Researcher: The target is bacterial holo-[acyl-carrier-protein] synthase, with this sequence: MSNIHGIGVDQVNLNRVRKILKKSKSKFEARCFTNHEIEYANKFNDPAKRLGARFAAKEAVMKSLGKGWRELKWKEIEITGGGKPTVNLYGNASELAEINKIGTIHVSLSHENETAIAFVVSEVA

The starting binder is a 113-residue nanobody: QVQLQESGGGLVQPGGSLRLSCAASGTIFSINTMGWYRQAPGKERELVASINKDGTAFYAESVEGRFTISRDNVKNTLYLQMNSLKPEDTAMYYCRDKKTKSWGQGTQVTVSS

Modelled complex:
Amino acid sequence: MSNIHGIGVDQVNLNRVRKILKKSKSKFEARCFTNHEIEYANKFNDPAKRLGARFAAKEAVMKSLGKGWRELKWKEIEITGGGKPTVNLYGNASELAEINKIGTIHVSLSHENETAIAFVVSEVA
Amino acid sequence: QVQLQESGGGLVQPGGSLRLSCAASGTIFSINTMGWYRQAPGKERELVASINKDGTAFYAESVEGRFTISRDNVKNTLYLQMNSLKPEDTAMYYCRDKKTKSWGQGTQVTVSS
């Protein structure tokens, strides 16, 4: 059994995400999401649901990585897949994970009543 | 093809300092993430410090505050300043270009009283 390195949890109000997407869609998307994440979310009638869940997931991943996470950019953490999401790390996020000896990062997403929640467990490598 | 050559290792007493250099040739040093790894006898090779193209550096907890990674993009040279050396820092130290996944041949650092 692998040792736990860290845990992260975050939740997001989807109505607030919808307001941001209405007001500042291009800026929010460009800052926070990869093109793959944007393309995936746009397959659905309400992209805020998928983008909000991924936003919460990215925050939860950052919290689970330990010291140095404040140096990360949102797009360096990519959440892919629908039913069983996968975490991909790039740039500084990838370097932080390697130097902190982080192995597999697990993410689980849930949604109820216009709240999206993400739970993350990072394993020791 | 990138070629990496480490230098600057040696024998030092506890509390001493060494500066490792890694000369890179064969192209695009300035855009690649570079790292210093070490391997002590009987242990796995581990990342000790890394530096991205924008100059952001990360350090293993065991060396933070004592080691400083830096790069000179004009000379295509990576450095590791090692201060307050401890016996547990004894290892073969390797330079790596993390984009091309190239390794240097290593330079030995031995910290012994």

How does it sit on the target?

Modeller: The structures here, and every verdict on whether binding rises, falls or holds, come from computation rather than measurement. Numbering runs sequentially along each chain, not by an antibody scheme.

The nanobody lays CDR2 and nearby framework across a largely helical patch. Its Phe58 rests against the target's Glu71, Asn92, Glu95, Leu96 and Ile99. Target Glu95 also touches the binder's Thr33, accepts a hydrogen bond from Ser50 and forms a salt bridge with Lys98 of CDR3. That lysine pairs with target Glu98 too. Target Asn92 hydrogen-bonds to the binder's Asn52 and lies against its Thr56.

From the framework, Tyr37 hydrogen-bonds to target Glu98, and Leu47 covers target Glu98 and Ile99. Glu46 and Glu64 form salt bridges with the target's Lys101 and Lys67, respectively.

Researcher: Say we put N52D/D54G into the binder. Gain, loss, or no real change in binding?

Modeller: A large predicted loss. In CDR2, Asn52 donates or accepts a hydrogen bond at target Asn92, which Asp54 only grazes. The variant cannot be placed reliably, so its contacts are unknown, and this step cannot separate the two substitutions.

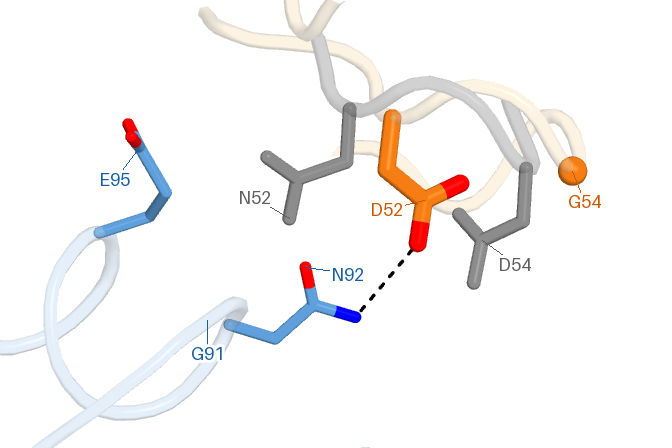
N52D/D54G near target Gly91, Asn92 and Glu95, with old side chains gray, new ones orange and target residues blue. Each close-up shows one of several predicted models, with close polar atoms joined by dashes; the description keeps to bonds found in a majority of the models.

Researcher: Evaluate S50D: better binder, worse binder, or equivalent?

Modeller: A far worse binder, by prediction. Ser50 in CDR2 offers its hydroxyl to target Glu95. No dependable pose emerges for the variant, but aspartate would replace that donor with a negative charge beside another, so repulsion is a likely cause.

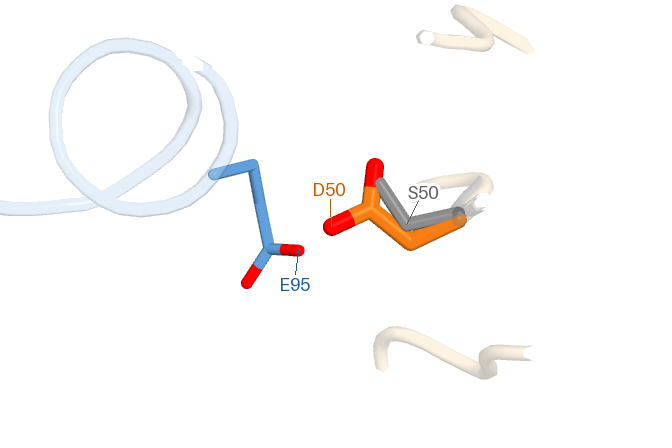
S50D laid onto the earlier design's pose, beside target Glu95.

Researcher: Tell me if Y59N compromises binding.

Modeller: Yes, predicted binding is compromised. Tyr59 in CDR2 only brushes target Ile99, and the asparagine variant has no clear placement. So faint a contact does not explain the loss.

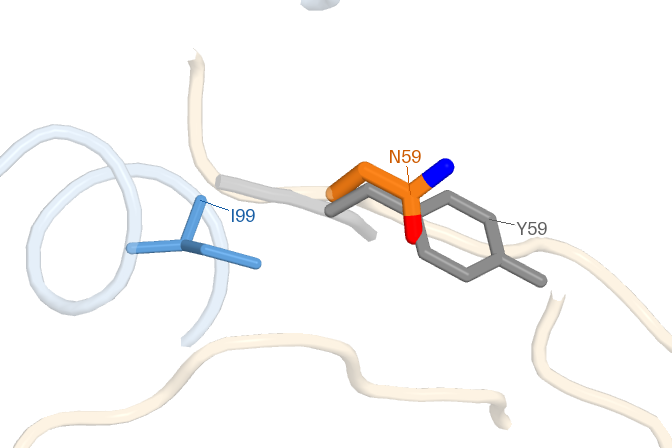
Y59N beside target Ile99.

Researcher: Is it true that S50A/D54P would leave binding unaffected?

Modeller: No, binding is expected to drop. Alanine lacks the hydroxyl that bonds to target Glu95, while proline restricts the CDR2 backbone near target Asn92. Either could matter, and the modelled complex is too uncertain to say which.

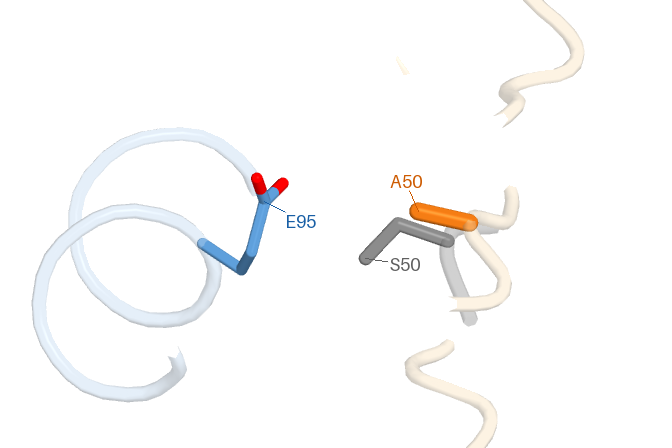
S50A beside target Glu95.

Researcher: Suppose we introduce D54Y/K98R. Gain, loss, or no real change?

Modeller: A large computed loss. Lys98 bridges the target's Glu95 and Glu98. Arginine keeps the charge, but its broad, flat tip may fit differently between them. With no trustworthy pose, the bulky tyrosine near target Asn92 remains a suspect too.

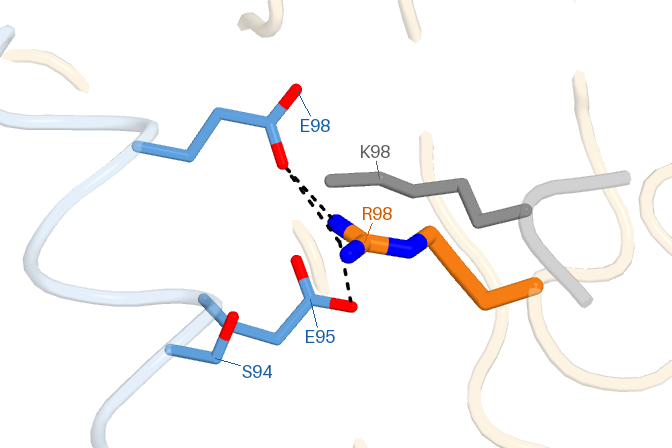
K98R with target Ser94, Glu95 and Glu98.

Researcher: How does F58Y compare: better, worse, or equivalent?

Modeller: Far worse in the prediction. Phe58 sits in the middle of the patch, touching the target's nonpolar Leu96 and Ile99. Tyrosine adds only a hydroxyl, yet the variant finds no convincing fit. That suggests little room there for extra length or polarity.

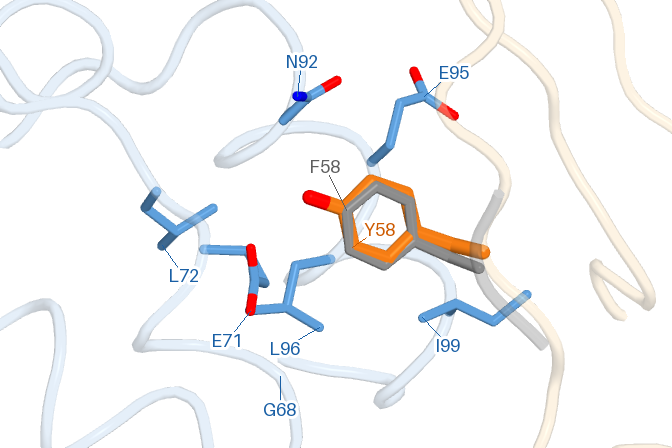
F58Y among target Gly68, Glu71, Leu72, Asn92, Glu95, Leu96 and Ile99.

Researcher: Does F58L/K98R compromise binding?

Modeller: Yes, severely, as modelled. Leucine shrinks the central hydrophobic side chain while arginine reshapes the partner of target Glu95 and Glu98, and the new contacts are unresolved. K98R has now appeared in two large losses, though never alone.

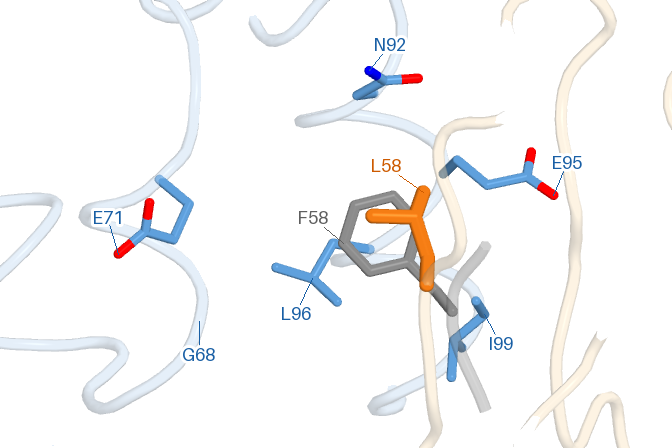
F58L among target Gly68, Glu71, Asn92, Glu95, Leu96 and Ile99.

Researcher: Would T33N/F58L leave binding unaffected?

Modeller: No, predicted binding drops. Thr33 in CDR1 leans on target Glu95, and asparagine trades its compact, branched shape for a more polar amide. The ring at binder position 58 goes at the same time, and without a reliable pose neither change can be singled out.

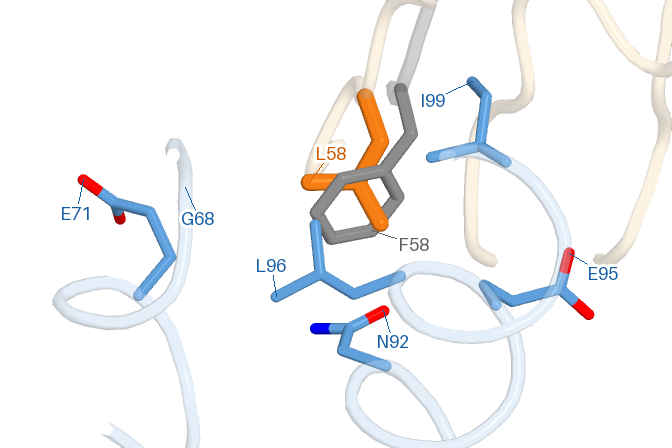
F58L with target Gly68, Glu71, Asn92, Glu95, Leu96 and Ile99 around it.

Researcher: Say we build in S50K/F58K. Gain, loss, or no real change?

Modeller: A large loss is predicted. Lysines might seem suited to the target's glutamates, but one replaces a small hydrogen-bond donor and the other a ring resting on target Leu96 and Ile99. Crowding and buried charge are plausible causes, though the variant's placement is uncertain.

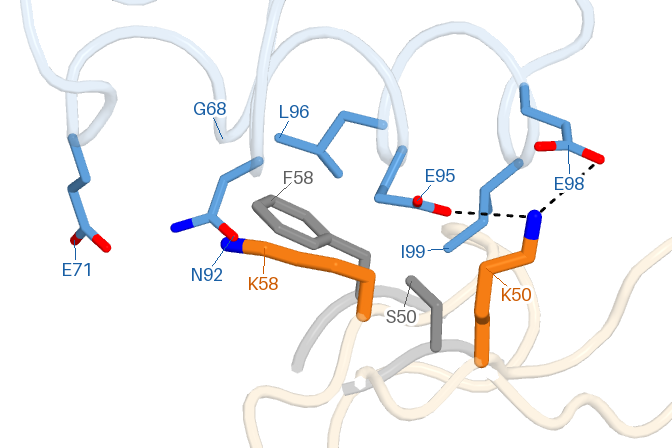
S50K/F58K among target Gly68, Glu71, Asn92, Glu95, Leu96, Glu98 and Ile99.

Researcher: Evaluate I28D/D54E: better, worse, or equivalent?

Modeller: A better binder by prediction, so it replaces the starting design as the baseline. Position 28 in CDR1 has no lasting target contact before or after. Asp54 grazes target Asn92, while the longer Glu54 holds no steady partner at this step. The contacts do not explain the gain.

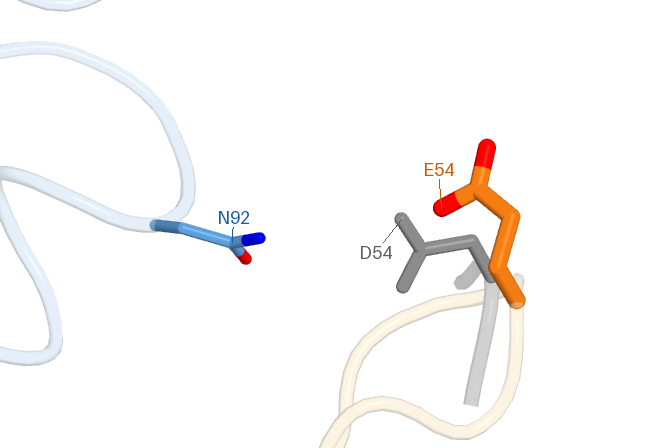
D54E near target Asn92.

Researcher: Tell me if N52D compromises binding on this baseline.

Modeller: Yes, computed binding falls sharply. Asn52 hydrogen-bonds to target Asn92, and the variant has no well-defined pose. Aspartate removes the amide's ability to donate and adds a charge, which this arrangement of CDR2 apparently accommodates poorly.

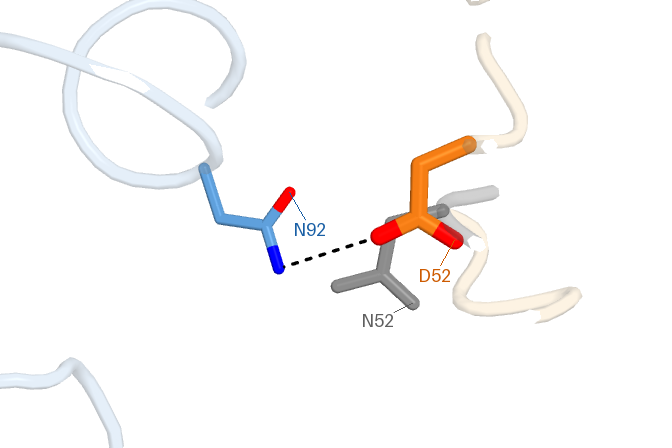
N52D beside target Asn92.

Researcher: Is it true that T56Y/Y59V would leave binding as it is?

Modeller: No, it is predicted to drop steeply. In this baseline, Thr56 of CDR2 lies against target Glu71, and Tyr59 skims target Ile99. Tyrosine may be too bulky at 56, or valine may support the strand differently at 59. There is no dependable structure to decide.

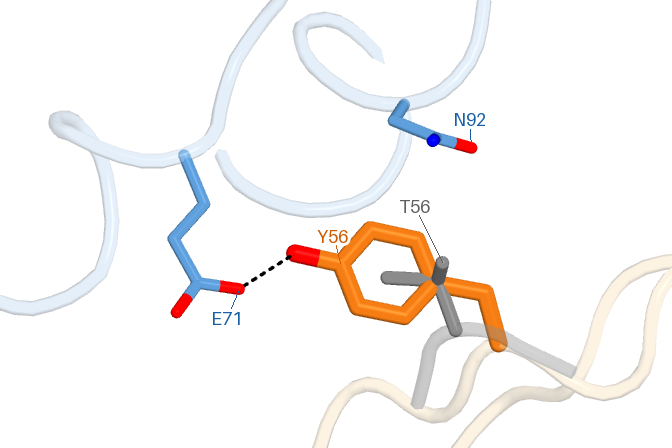
T56Y near target Glu71 and Asn92.

Researcher: Suppose we make S50F/K98Y. Gain, loss, or no real change?

Modeller: A large modelled loss. The pair removes both the hydrogen bond from Ser50 to target Glu95 and the salt bridges from Lys98 to target Glu95 and Glu98. Where the rings would settle is unclear, but they are probably poor replacements beside those carboxylates.

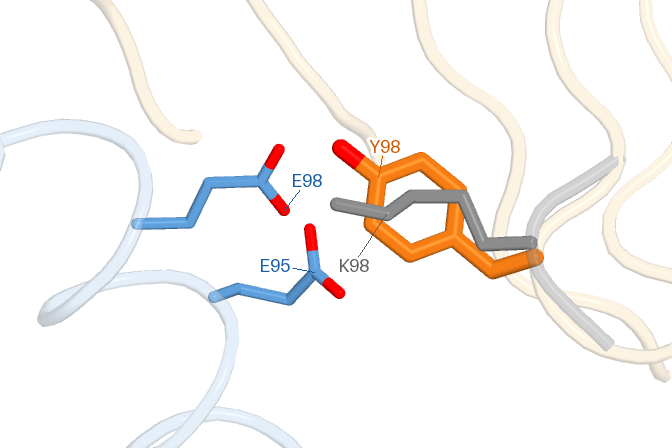
K98Y laid onto the earlier design's pose, with target Glu95 and Glu98.

Researcher: Is T56S/Y59L better, worse, or equivalent?

Modeller: Worse, according to the prediction. Serine lacks threonine's methyl group and loses the contact with target Glu71, while Leu59 grazes target Ile99 as tyrosine does. The binder's Ala60 gains contact with Ile99, but its Phe58 loses both Glu71 and Ile99. These flanking substitutions may therefore loosen the central packing.

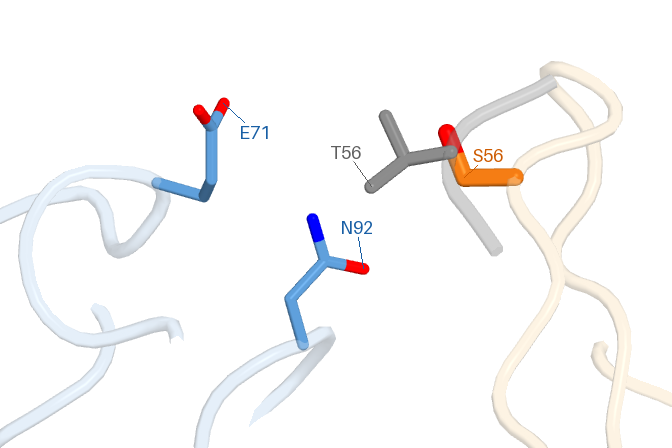
T56S near target Glu71 and Asn92.

Researcher: Does S50R/F58V compromise binding?

Modeller: Yes, predicted binding suffers badly. Arginine is much longer than the serine that bonds to target Glu95, and valine may be too short to reach target Leu96 as phenylalanine does. Both are inferences, since the variant has no credible pose.

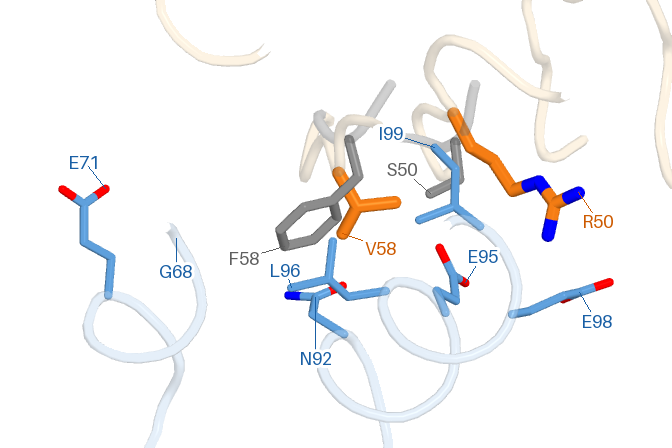
S50R/F58V among target Gly68, Glu71, Asn92, Glu95, Leu96, Glu98 and Ile99.

Researcher: Is it true that S50T/F58L would leave binding unaffected?

Modeller: No, binding is predicted to rise, and this becomes the baseline. Thr50 nestles against target Glu95 in place of serine's hydrogen bond. Leu58 keeps the contacts with target Glu71, Asn92, Glu95 and Leu96 but gives up Ile99. The binder's Asn52 also loses its hydrogen bond to target Asn92.

F58L loses alongside K98R or T33N, so its partner seems to matter. Threonine's extra methyl may complement the smaller leucine, but neither substitution is isolated.

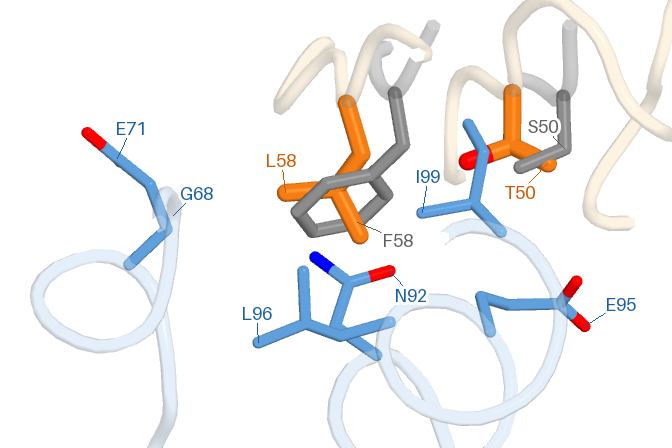
S50T/F58L among target Gly68, Glu71, Asn92, Glu95, Leu96 and Ile99.

Researcher: Say we put N52D into this baseline. Gain, loss, or no real change?

Modeller: A predicted gain, carried forward as the new baseline. Here Asn52 hardly reaches target Asn92, whereas Asp52 hydrogen-bonds to it. In the earlier steps, this substitution replaces an asparagine that already has that bond. S50T/F58L may shift the local geometry enough for a carboxylate to be useful.

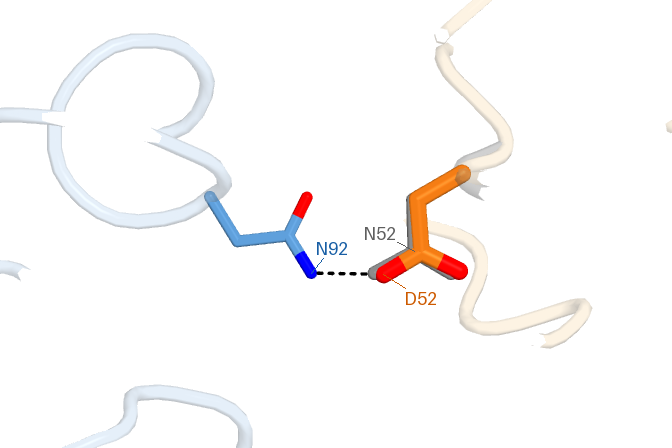
N52D with target Asn92.

Researcher: Evaluate T50S/K99R: better, worse, or equivalent?

Modeller: Far worse, as computed. Serine removes a methyl from the side chain touching target Glu95, while the binder's Lys99 in CDR3 has no stable target contact to lose. This fits the idea that Leu58 depends on Thr50, but the pose is unresolved and K99R could contribute.

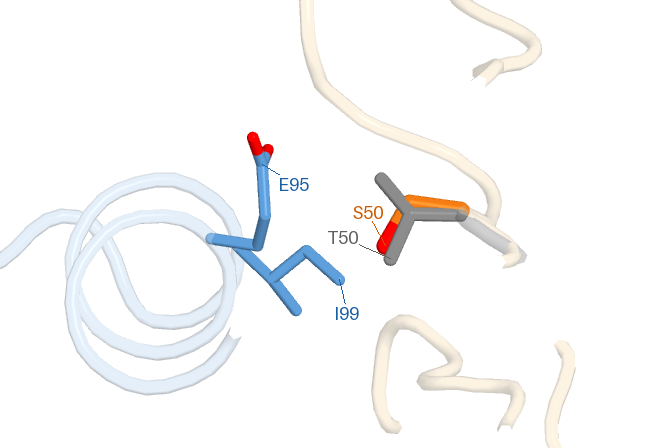
T50S laid onto the earlier design's pose, with target Glu95 and Ile99.

Researcher: Tell me if T33Y compromises binding.

Modeller: Yes, heavily, in the prediction. Thr33 sits against target Glu95, which the binder's Thr50, Leu58 and Lys98 also surround. A large ring probably crowds that cluster, although no reliable structure shows it.

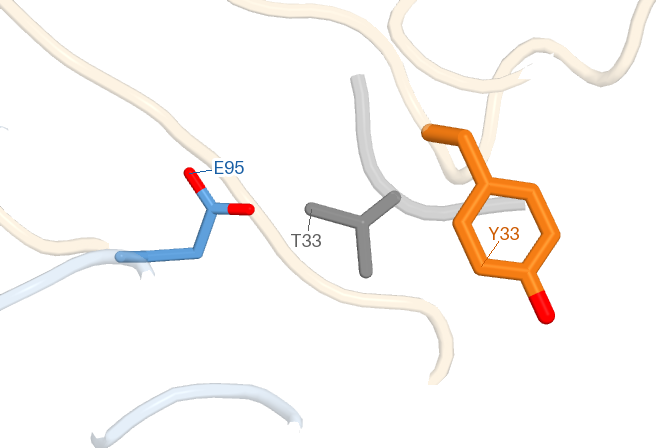
T33Y beside target Glu95.

Researcher: Which design comes out best overall?

Modeller: The one carrying I28D/S50T/N52D/D54E/F58L: QVQLQESGGGLVQPGGSLRLSCAASGTDFSINTMGWYRQAPGKERELVATIDKEGTALYAESVEGRFTISRDNVKNTLYLQMNSLKPEDTAMYYCRDKKTKSWGQGTQVTVSS

It is predicted to bind far better than the start, and its interface is modelled with confidence. The starting framework contacts and the Lys98 salt bridges remain, and in this complex the binder's Glu54 forms a salt bridge with target Lys73.

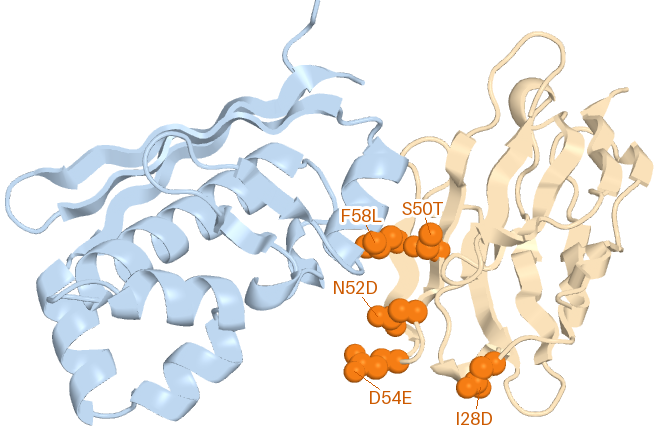
The whole final complex, with the target pale blue, the binder pale orange and side chains that differ from the start as orange spheres.

Researcher: What does this target want from a binder?

Modeller: The predictions favor a close fit around target Glu95, with compact threonines at binder positions 33 and 50, a hydrophobic side chain at 58 reaching target Leu96, and Lys98 pairing with target Glu95 and Glu98. Leucine at 58 is favored together with Thr50, and only with that pair does Asp52 emerge as the better partner for target Asn92.

Around that core, the favored design keeps Thr56 against target Glu71, Tyr37 bonded to target Glu98 and Leu47 over target Ile99. Its glutamates at 46, 54 and 64 meet the target's loop residues Lys101, Lys73 and Lys67. The framework contacts are never varied, so their importance is inferred from the structure alone.

Among single substitutions, the predictions argue against tyrosine at binder position 33 or 58, aspartate at 50 and asparagine at 59. Less certainly, because the evidence comes from paired changes, they also disfavor bulky residues at 50, a charge at 58, and replacing Thr56 or Lys98.